User: The target is a replication initiation factor domain-containing protein from Enterobacteriaceae, possibly just one domain of it, and the binder is an antibody Fv.

Target: MTRVDSAHDVDKPGAWDELLGICLDVKREFRLKGDKRGDWDDFPEDGRTLYLGAPSSPIKARLYEKGKQPEYRQAGKPDWTRLELQISPQK

Starting Fv: VH: EVQLVESGGGLVQPGGSLRLSCAASGFDSGIYTTHWVRQAPGKGLEWVASINTPDSETSYADSVKGRFTISADTSKNTAYLQMNSLRAEDTAVYYCARDKFPTFEDPEPYYYFHYWGQGTLVTVSS VL: DIQMTQSPSSLSASVGDRVTITCRASQSISKRLAWYQQKPGKAPKLLIYSASTLQSGVPSRFSGSRSGTDFTLTISSLQPEDFATYYCQQYYISWTFGQGTKVEIK

Predicted complex (target, then binder):
Amino acid sequence: MTRVDSAHDVDKPGAWDELLGICLDVKREFRLKGDKRGDWDDFPEDGRTLYLGAPSSPIKARLYEKGKQPEYRQAGKPDWTRLELQISPQK
Amino acid sequence: EVQLVESGGGLVQPGGSLRLSCAASGFDSGIYTTHWVRQAPGKGLEWVASINTPDSETSYADSVKGRFTISADTSKNTAYLQMNSLRAEDTAVYYCARDKFPTFEDPEPYYYFHYWGQGTLVTVSS
Amino acid sequence: DIQMTQSPSSLSASVGDRVTITCRASQSISKRLAWYQQKPGKAPKLLIYSASTLQSGVPSRFSGSRSGTDFTLTISSLQPEDFATYYCQQYYISWTFGQGTKVEIK
């Protein structure tokens, strides 16, 4: 019973859309619930976040614009996007 | 029902060390950020440190960099604050806080402190 | 660093009064501001996030607003249970709290 955690960082124009496409494929394939966070339309400086998987799900993911987070915003990397994935054995 | 419980506070001499724990229950996600926030007696709130799970990336306030280390054991749903080289100005109640796992009904960003523990007192005194 | 200048440092008011507390950010923080209430001996409690969004379970007499870098917490009709210290907190670059406003009920 071992949880596997992974992360993938992309820092280039279009990173969000590229990783979002992957996340939506995973969401569909595994029938995950999804939650959106942040301002997806009008305030790009606020950053976007997508959560996949209910709290009890064996697959959970977080996709977010890491360069727009409080701890990293000063790095000057507004396109920096991160996908975090957690895969747990189901019981 | 979500709960955060701090422990490990106490009296310690300047230059000493102490380790605080923040045990969480009622959370079922491994994706969250845990924060430590402190409050000196009669003073305001000060953010101290944060750790993101699962990647274990950390951030620290300038006042504690190099002296404090935040860590997490996700198998125990517990975060820790290792405090070294303690000073009188580190005397405070230390709270742990967490963001909220998102739902379709609550779409806002998570970078504020939704859940708080009761706090544990650290006193650094000669 | 982003400084949050909170005013007033303390105030006294009567039950039923309208109370206004202000925070000013030293630079733009978008709407990434939260308000917390703290009663003596207790942990802070989240009232408002994203400048104006009321947290679930918080009475509707609390409201928040933003005008540029000026943020306001308003209690429309002060109640005895609102005796507390209130803090603003920015979460745009790192995390910074205002110094707090102690609300005393006459």

What is the site like?

Model: It spans a strand surface, including target Y51, R62, R82 and E84, and neighboring helices and loops, including D46 and P70 through Q74. The heavy chain (HC) mainly covers the strands, and the light chain (LC) the helices and loops. Numbering is sequential along each chain, not by an antibody scheme.

All structures and outcomes here are computed, and none has been confirmed by experiment. Each step is compared with the parent, the best design up to that point.

User: What does HC S29->D do?

Model: This CDR-H1 serine only grazes target K60. With the replacement, predicted binding is essentially unchanged, so the parent stays. The aspartate finds no lasting partner, probably because it lies at the edge of the interface.

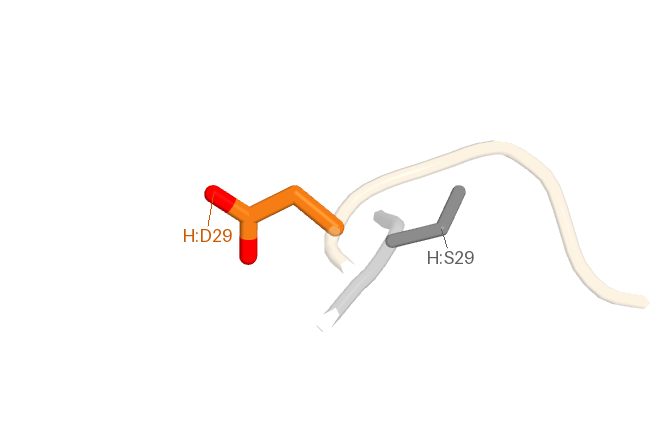
HC S29->D with the old binder overlaid on the new pose and no target residue near enough to draw; close-ups show old side chains in gray, new ones in orange and target residues in blue. Throughout, dashed lines are the polar contacts of just the one model drawn; only those that persist from model to model count as bonds in the text.

User: And LC Y92->Q?

Model: The CDR-L3 tyrosine lies against target R73 and hydrogen-bonds to it through the backbone. Glutamine underperforms in silico and is dropped. No reliable pose emerges, so it is only a guess that a flexible amide makes a poor substitute for the ring.

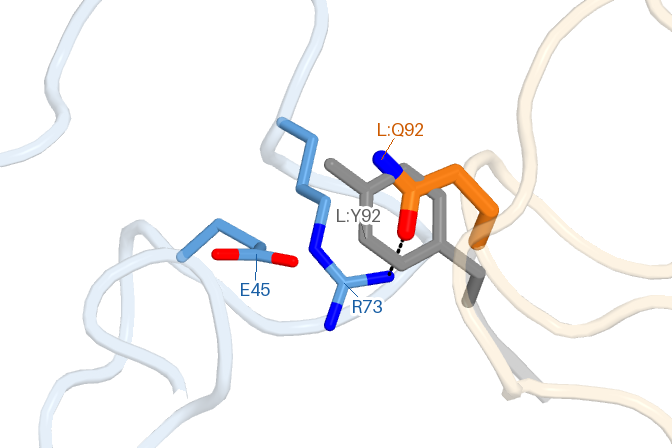
LC Y92->Q beside target E45 and R73.

User: How about HC P54->K together with HC H114->P?

Model: P54, in CDR-H2, rests on target D5 and E84, while H114, in CDR-H3, has no regular contact. Predicted binding is improved, and this becomes the parent.

K54 forms a salt bridge with target E84, despite the like charge of R62 nearby, and P114 stays clear of the target. The pose shifts: HC F104 reaches target K60 and LC Y92 adds a hydrogen bond to R73, while HC I31, N52 and D55 each give up some contact. The new charge pair is a plausible cause, but neither replacement is isolated.

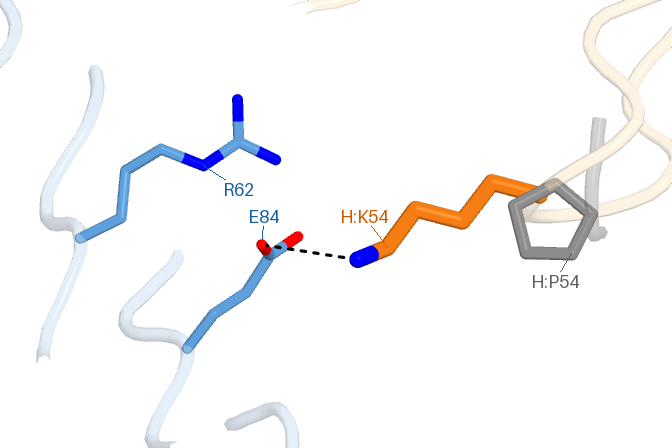
HC P54->K near target R62 and E84, with the old binder overlaid on the new pose.

User: What follows from HC K54->W with LC Y92->D?

Model: K54 pairs with target E84, and Y92 both packs against and hydrogen-bonds to R73. The combination is predicted to destabilize the complex severely and is discarded. There is no trustworthy pose to inspect. Tryptophan cannot make the salt bridge and aspartate lacks the ring, so either could be responsible.

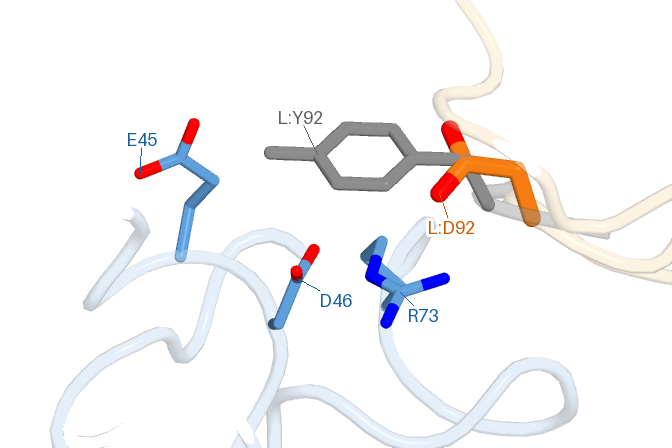
LC Y92->D among target E45, D46 and R73.

User: What about HC D55->V?

Model: This CDR-H2 aspartate makes a salt bridge with target R82. Predicted binding is reduced, so D55 stays. The variant's pose is uncertain, but valine presumably leaves the arginine without this charged partner.

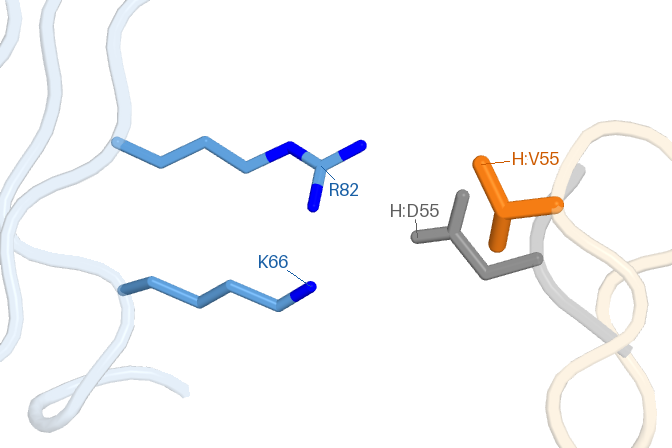
HC D55->V near target K66 and R82.

User: How does LC Y92->H fare?

Model: The tyrosine still has its packing and hydrogen bonds with target R73. Histidine underperforms the parent in silico and is not kept. Its placement is unresolved, though the result suggests that an aromatic ring alone does not reproduce what tyrosine offers.

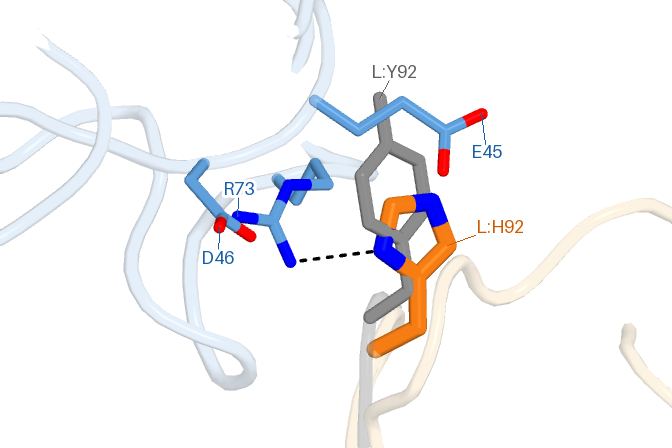
LC Y92->H with target E45, D46 and R73.

User: Suppose HC F101->L is combined with LC I93->V?

Model: F101, in CDR-H3, now just brushes target R62, and I93, in CDR-L3, sits against R73 and Q74. These replacements are predicted to stabilize the complex, and both carry forward. L101 makes no persistent contact, while V93 keeps the same partners as isoleucine. Smaller side chains evidently fit the model, but the contacts do not explain the gain.

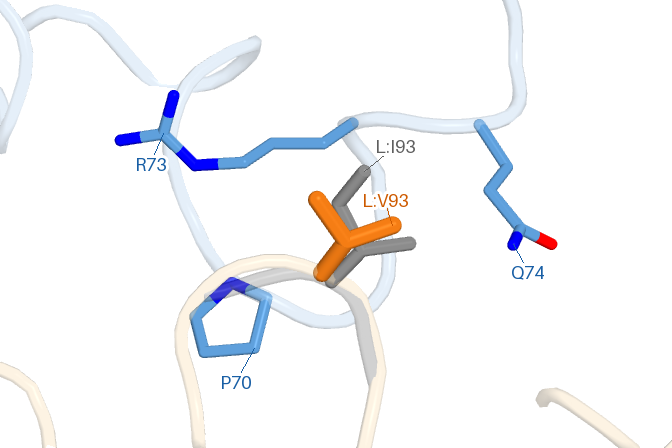
LC I93->V beside target P70, R73 and Q74.

User: And HC E108->P with LC V93->S?

Model: E108, in CDR-H3, has a salt bridge to target R37, and V93 touches R73 and Q74. This pair reduces predicted binding, leaving the parent in place. Proline loses the bridge, serine reaches only R73, and HC F104 slips off target Y51. Lost charge pairing and thinner packing may both contribute.

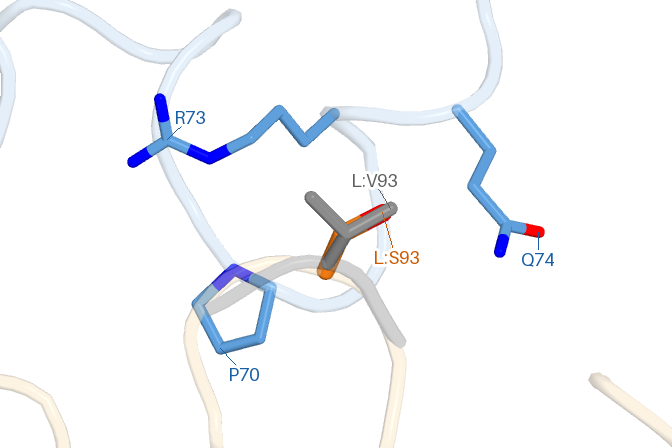
LC V93->S near target P70, R73 and Q74.

User: What happens with LC S94->F and LC W95->F?

Model: In CDR-L3, S94 shares a backbone-to-backbone hydrogen bond with target P70, and W95 covers P70 and E71. The variant underperforms in silico and is set aside.

Those contacts survive, and F94 even adds packing on target E71 and Q74. Elsewhere, HC F104 trades target Y51 for E84, and LC R32 comes close to the like charge of R73. These shifts or the smaller ring at 95 might outweigh the added contact.

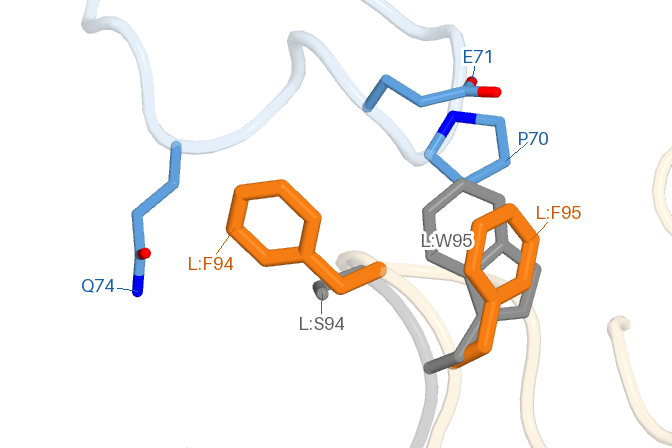
LC S94->F and W95->F against target P70, E71 and Q74.

User: What does LC Y92->D do by itself?

Model: It removes the tyrosine that leans on and hydrogen-bonds to target R73. Predicted binding is sharply reduced, and the parent stands. No dependable pose is available. Although aspartate might seem suited to an arginine, target E45 and D46 are also close and may repel it. This replacement could therefore account for much of the earlier loss alongside HC K54->W.

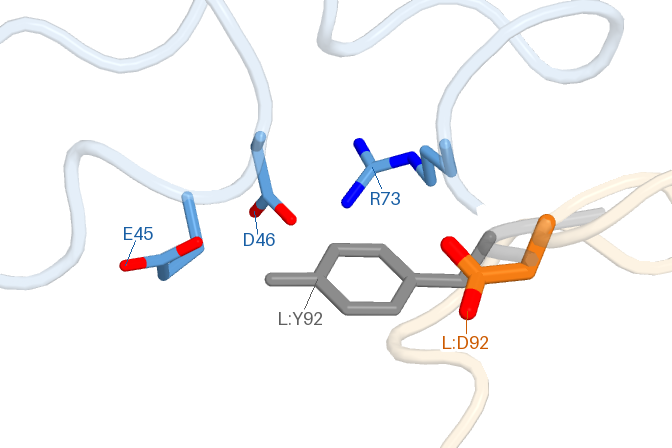
LC Y92->D near target E45, D46 and R73.

User: How about HC Y111->F with LC S30->T?

Model: Y111, in CDR-H3, packs on target Q69 and P70 and hydrogen-bonds to Q69. S30, in CDR-L1, hydrogen-bonds to D46. The variant performs about level with the parent in silico and is not adopted.

F111 keeps the packing without the hydrogen bond. T30 keeps its bond and adds contact with target F43, E45 and D46, while the HC P102 backbone gains a bond to R62. The effects may cancel, or each may be small.

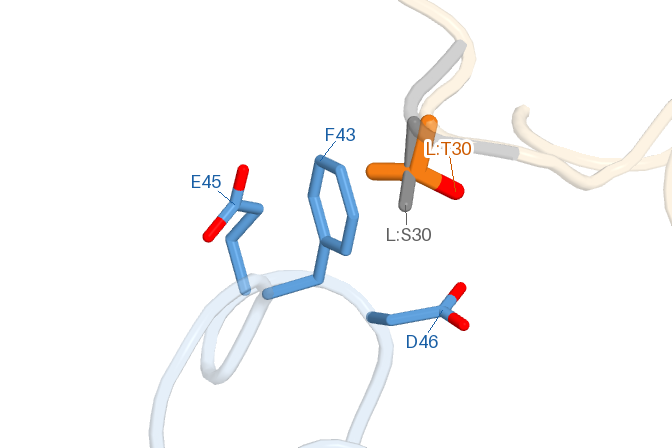
LC S30->T beside target F43, E45 and D46.

User: And LC R32->Y?

Model: This CDR-L1 arginine engages target D46 through packing, a salt bridge and a hydrogen bond to its backbone. Tyrosine is predicted to destabilize the complex, so arginine remains. Y32 still touches and hydrogen-bonds to D46, which points to the missing positive charge as the likely cost.

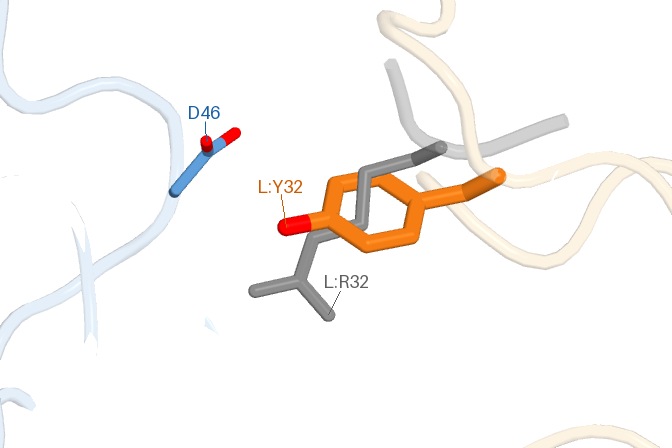
LC R32->Y next to target D46.

User: What comes of HC D99->N?

Model: D99, near the base of CDR-H3, has no lasting contact with the target. Asparagine outperforms it in silico, giving a new parent. N99 makes no steady contact either, and HC E57 loses its salt bridge to target R82, so the interface offers no explanation. Removing the charge may affect how the loop sits.

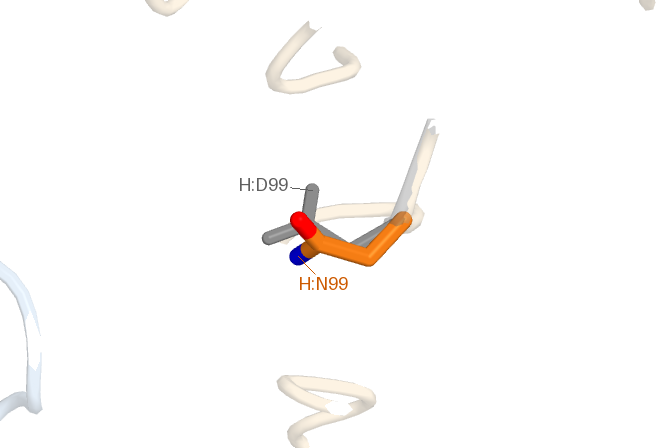
HC D99->N, with no target residue close enough to draw.

User: What if HC P102->G, LC Y92->S and LC V93->T come together?

Model: P102, in CDR-H3, has only glancing contact with target Y51 and R62. Y92 packs on R73 and hydrogen-bonds to it and to the E45 backbone, while V93 now touches just R73. Predicted binding is improved, and all three enter the parent.

G102 hydrogen-bonds to target R62 through its backbone, S92 keeps the backbone bond to R73, and T93 packs on R73 and Q74. HC T103 gains a backbone bond to target Y51, HC F104 reaches E84, and LC D1 bonds to Q74, though HC Y111 stops packing on Q69. Glycine may let CDR-H3 settle onto the strands. Tyrosine at LC 92 is dispensable in this setting, but serine could be helpful or merely carried by the other replacements.

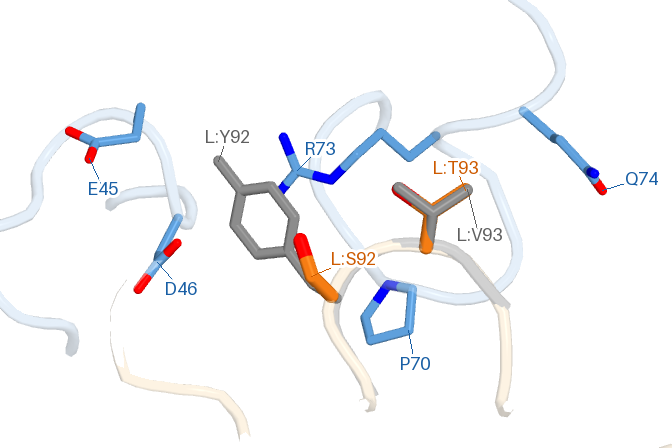
LC Y92->S and V93->T with target E45, D46, P70, R73 and Q74.

User: How does HC G102->R turn out?

Model: The glycine's backbone hydrogen-bonds to target R62. Arginine underperforms by a wide margin in silico and is rejected. The model gives no firm pose, but a long, positive side chain would plausibly crowd this spot and be repelled by R62.

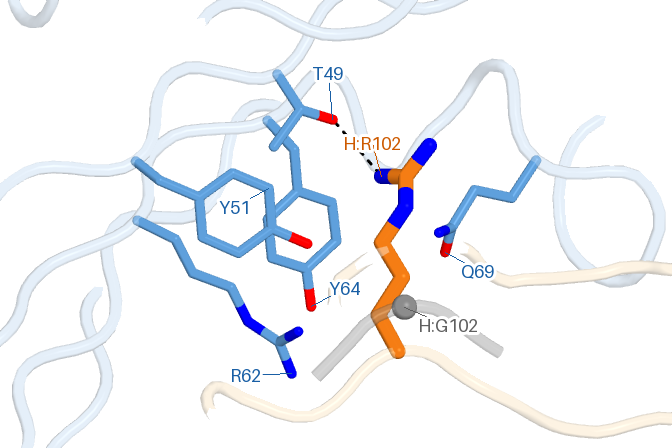
HC G102->R among target T49, Y51, R62, Y64 and Q69.

User: And HC Y111->E with LC T93->S?

Model: Y111 hydrogen-bonds to target Q69 and rests on P70, while T93 contacts R73 and Q74. Together the replacements reduce predicted binding, and neither is kept.

E111 retains only P70, and S93 only R73. LC S92 gains a bond to target R73, but HC T103, F104 and P107 all lose contacts with Y51. Serine at LC 93 again misses Q74, hinting that a branched side chain fits better, though it is never tested alone.

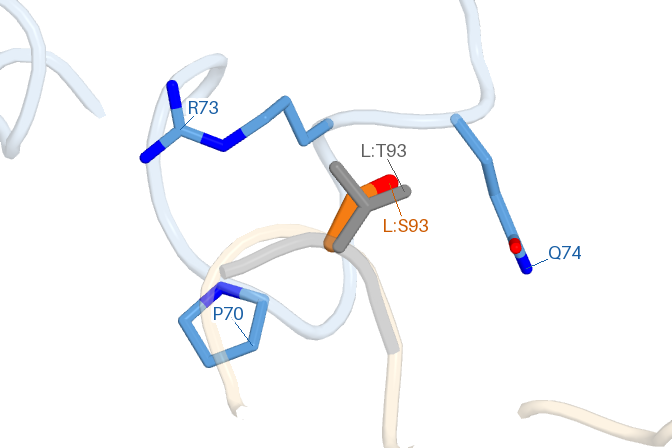
LC T93->S beside target P70, R73 and Q74.

User: What about HC F104->L with LC K31->M?

Model: F104, in CDR-H3, spreads over target Y51, K60, A61, R62, E84 and Q86. K31, in CDR-L1, lies against F43. The pair is predicted to destabilize the complex, so the parent holds.

M31 preserves the F43 contact, but L104 covers only K60, A61 and R62. HC T103 also loses its bond to target Y51, while HC E105 gains one to Q86. The missing ring is the likelier cause, although the two replacements are not separated.

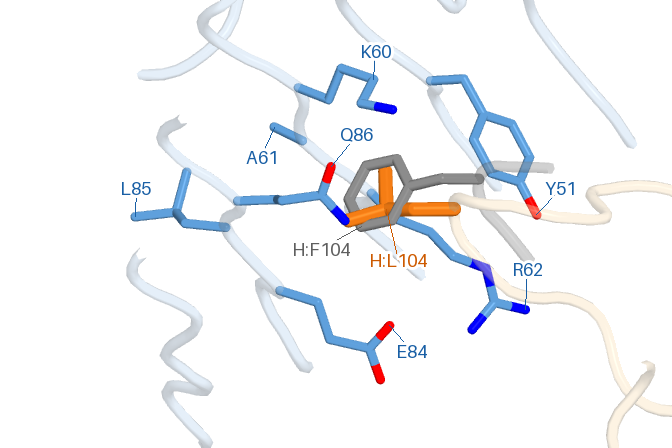
HC F104->L over target Y51, K60, A61, R62, E84, L85 and Q86.

User: Which design comes out best overall?

Model: It carries HC P54->K, D99->N, F101->L, P102->G and H114->P, with LC Y92->S and I93->T. It far outperforms the starting Fv in silico, and its interface is modelled with confidence.

Final Fv: VH: EVQLVESGGGLVQPGGSLRLSCAASGFDSGIYTTHWVRQAPGKGLEWVASINTKDSETSYADSVKGRFTISADTSKNTAYLQMNSLRAEDTAVYYCARNKLGTFEDPEPYYYFPYWGQGTLVTVSS VL: DIQMTQSPSSLSASVGDRVTITCRASQSISKRLAWYQQKPGKAPKLLIYSASTLQSGVPSRFSGSRSGTDFTLTISSLQPEDFATYYCQQYSTSWTFGQGTKVEIK

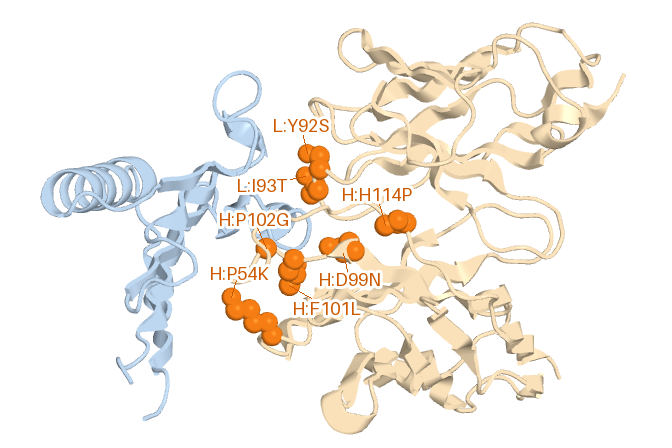
The whole final complex, with the target in pale blue, the binder in pale orange and side chains that differ from the start as orange spheres.

User: What does this target want from a binder?

Model: The predictions favor matched charges around a closely fitted CDR-H3. Single replacements support an acid at HC 55 for target R82 and arginine at LC 32 for D46. The model also pairs HC K54 with target E84, HC E57 with K66, HC E105 with R3 and HC E108 with R37, though their individual worth is less certain.

On the strands, the favored arrangement is glycine at HC 102, a broad aromatic ring at HC 104, and backbone bonds to target Y51 and R62. Away from direct contact, HC 99 favors asparagine over aspartate. Along target P70 through Q74, the best designs keep a ring at HC 111, a branched side chain at LC 93, and LC S94 and W95.

The predictions argue most strongly against aspartate at LC 92, near the target's acidic pair, and arginine at HC 102, near target R62. They also discourage glutamine or histidine at LC 92 and, more tentatively, replacements that loosen the hold of CDR-H3 on target Y51.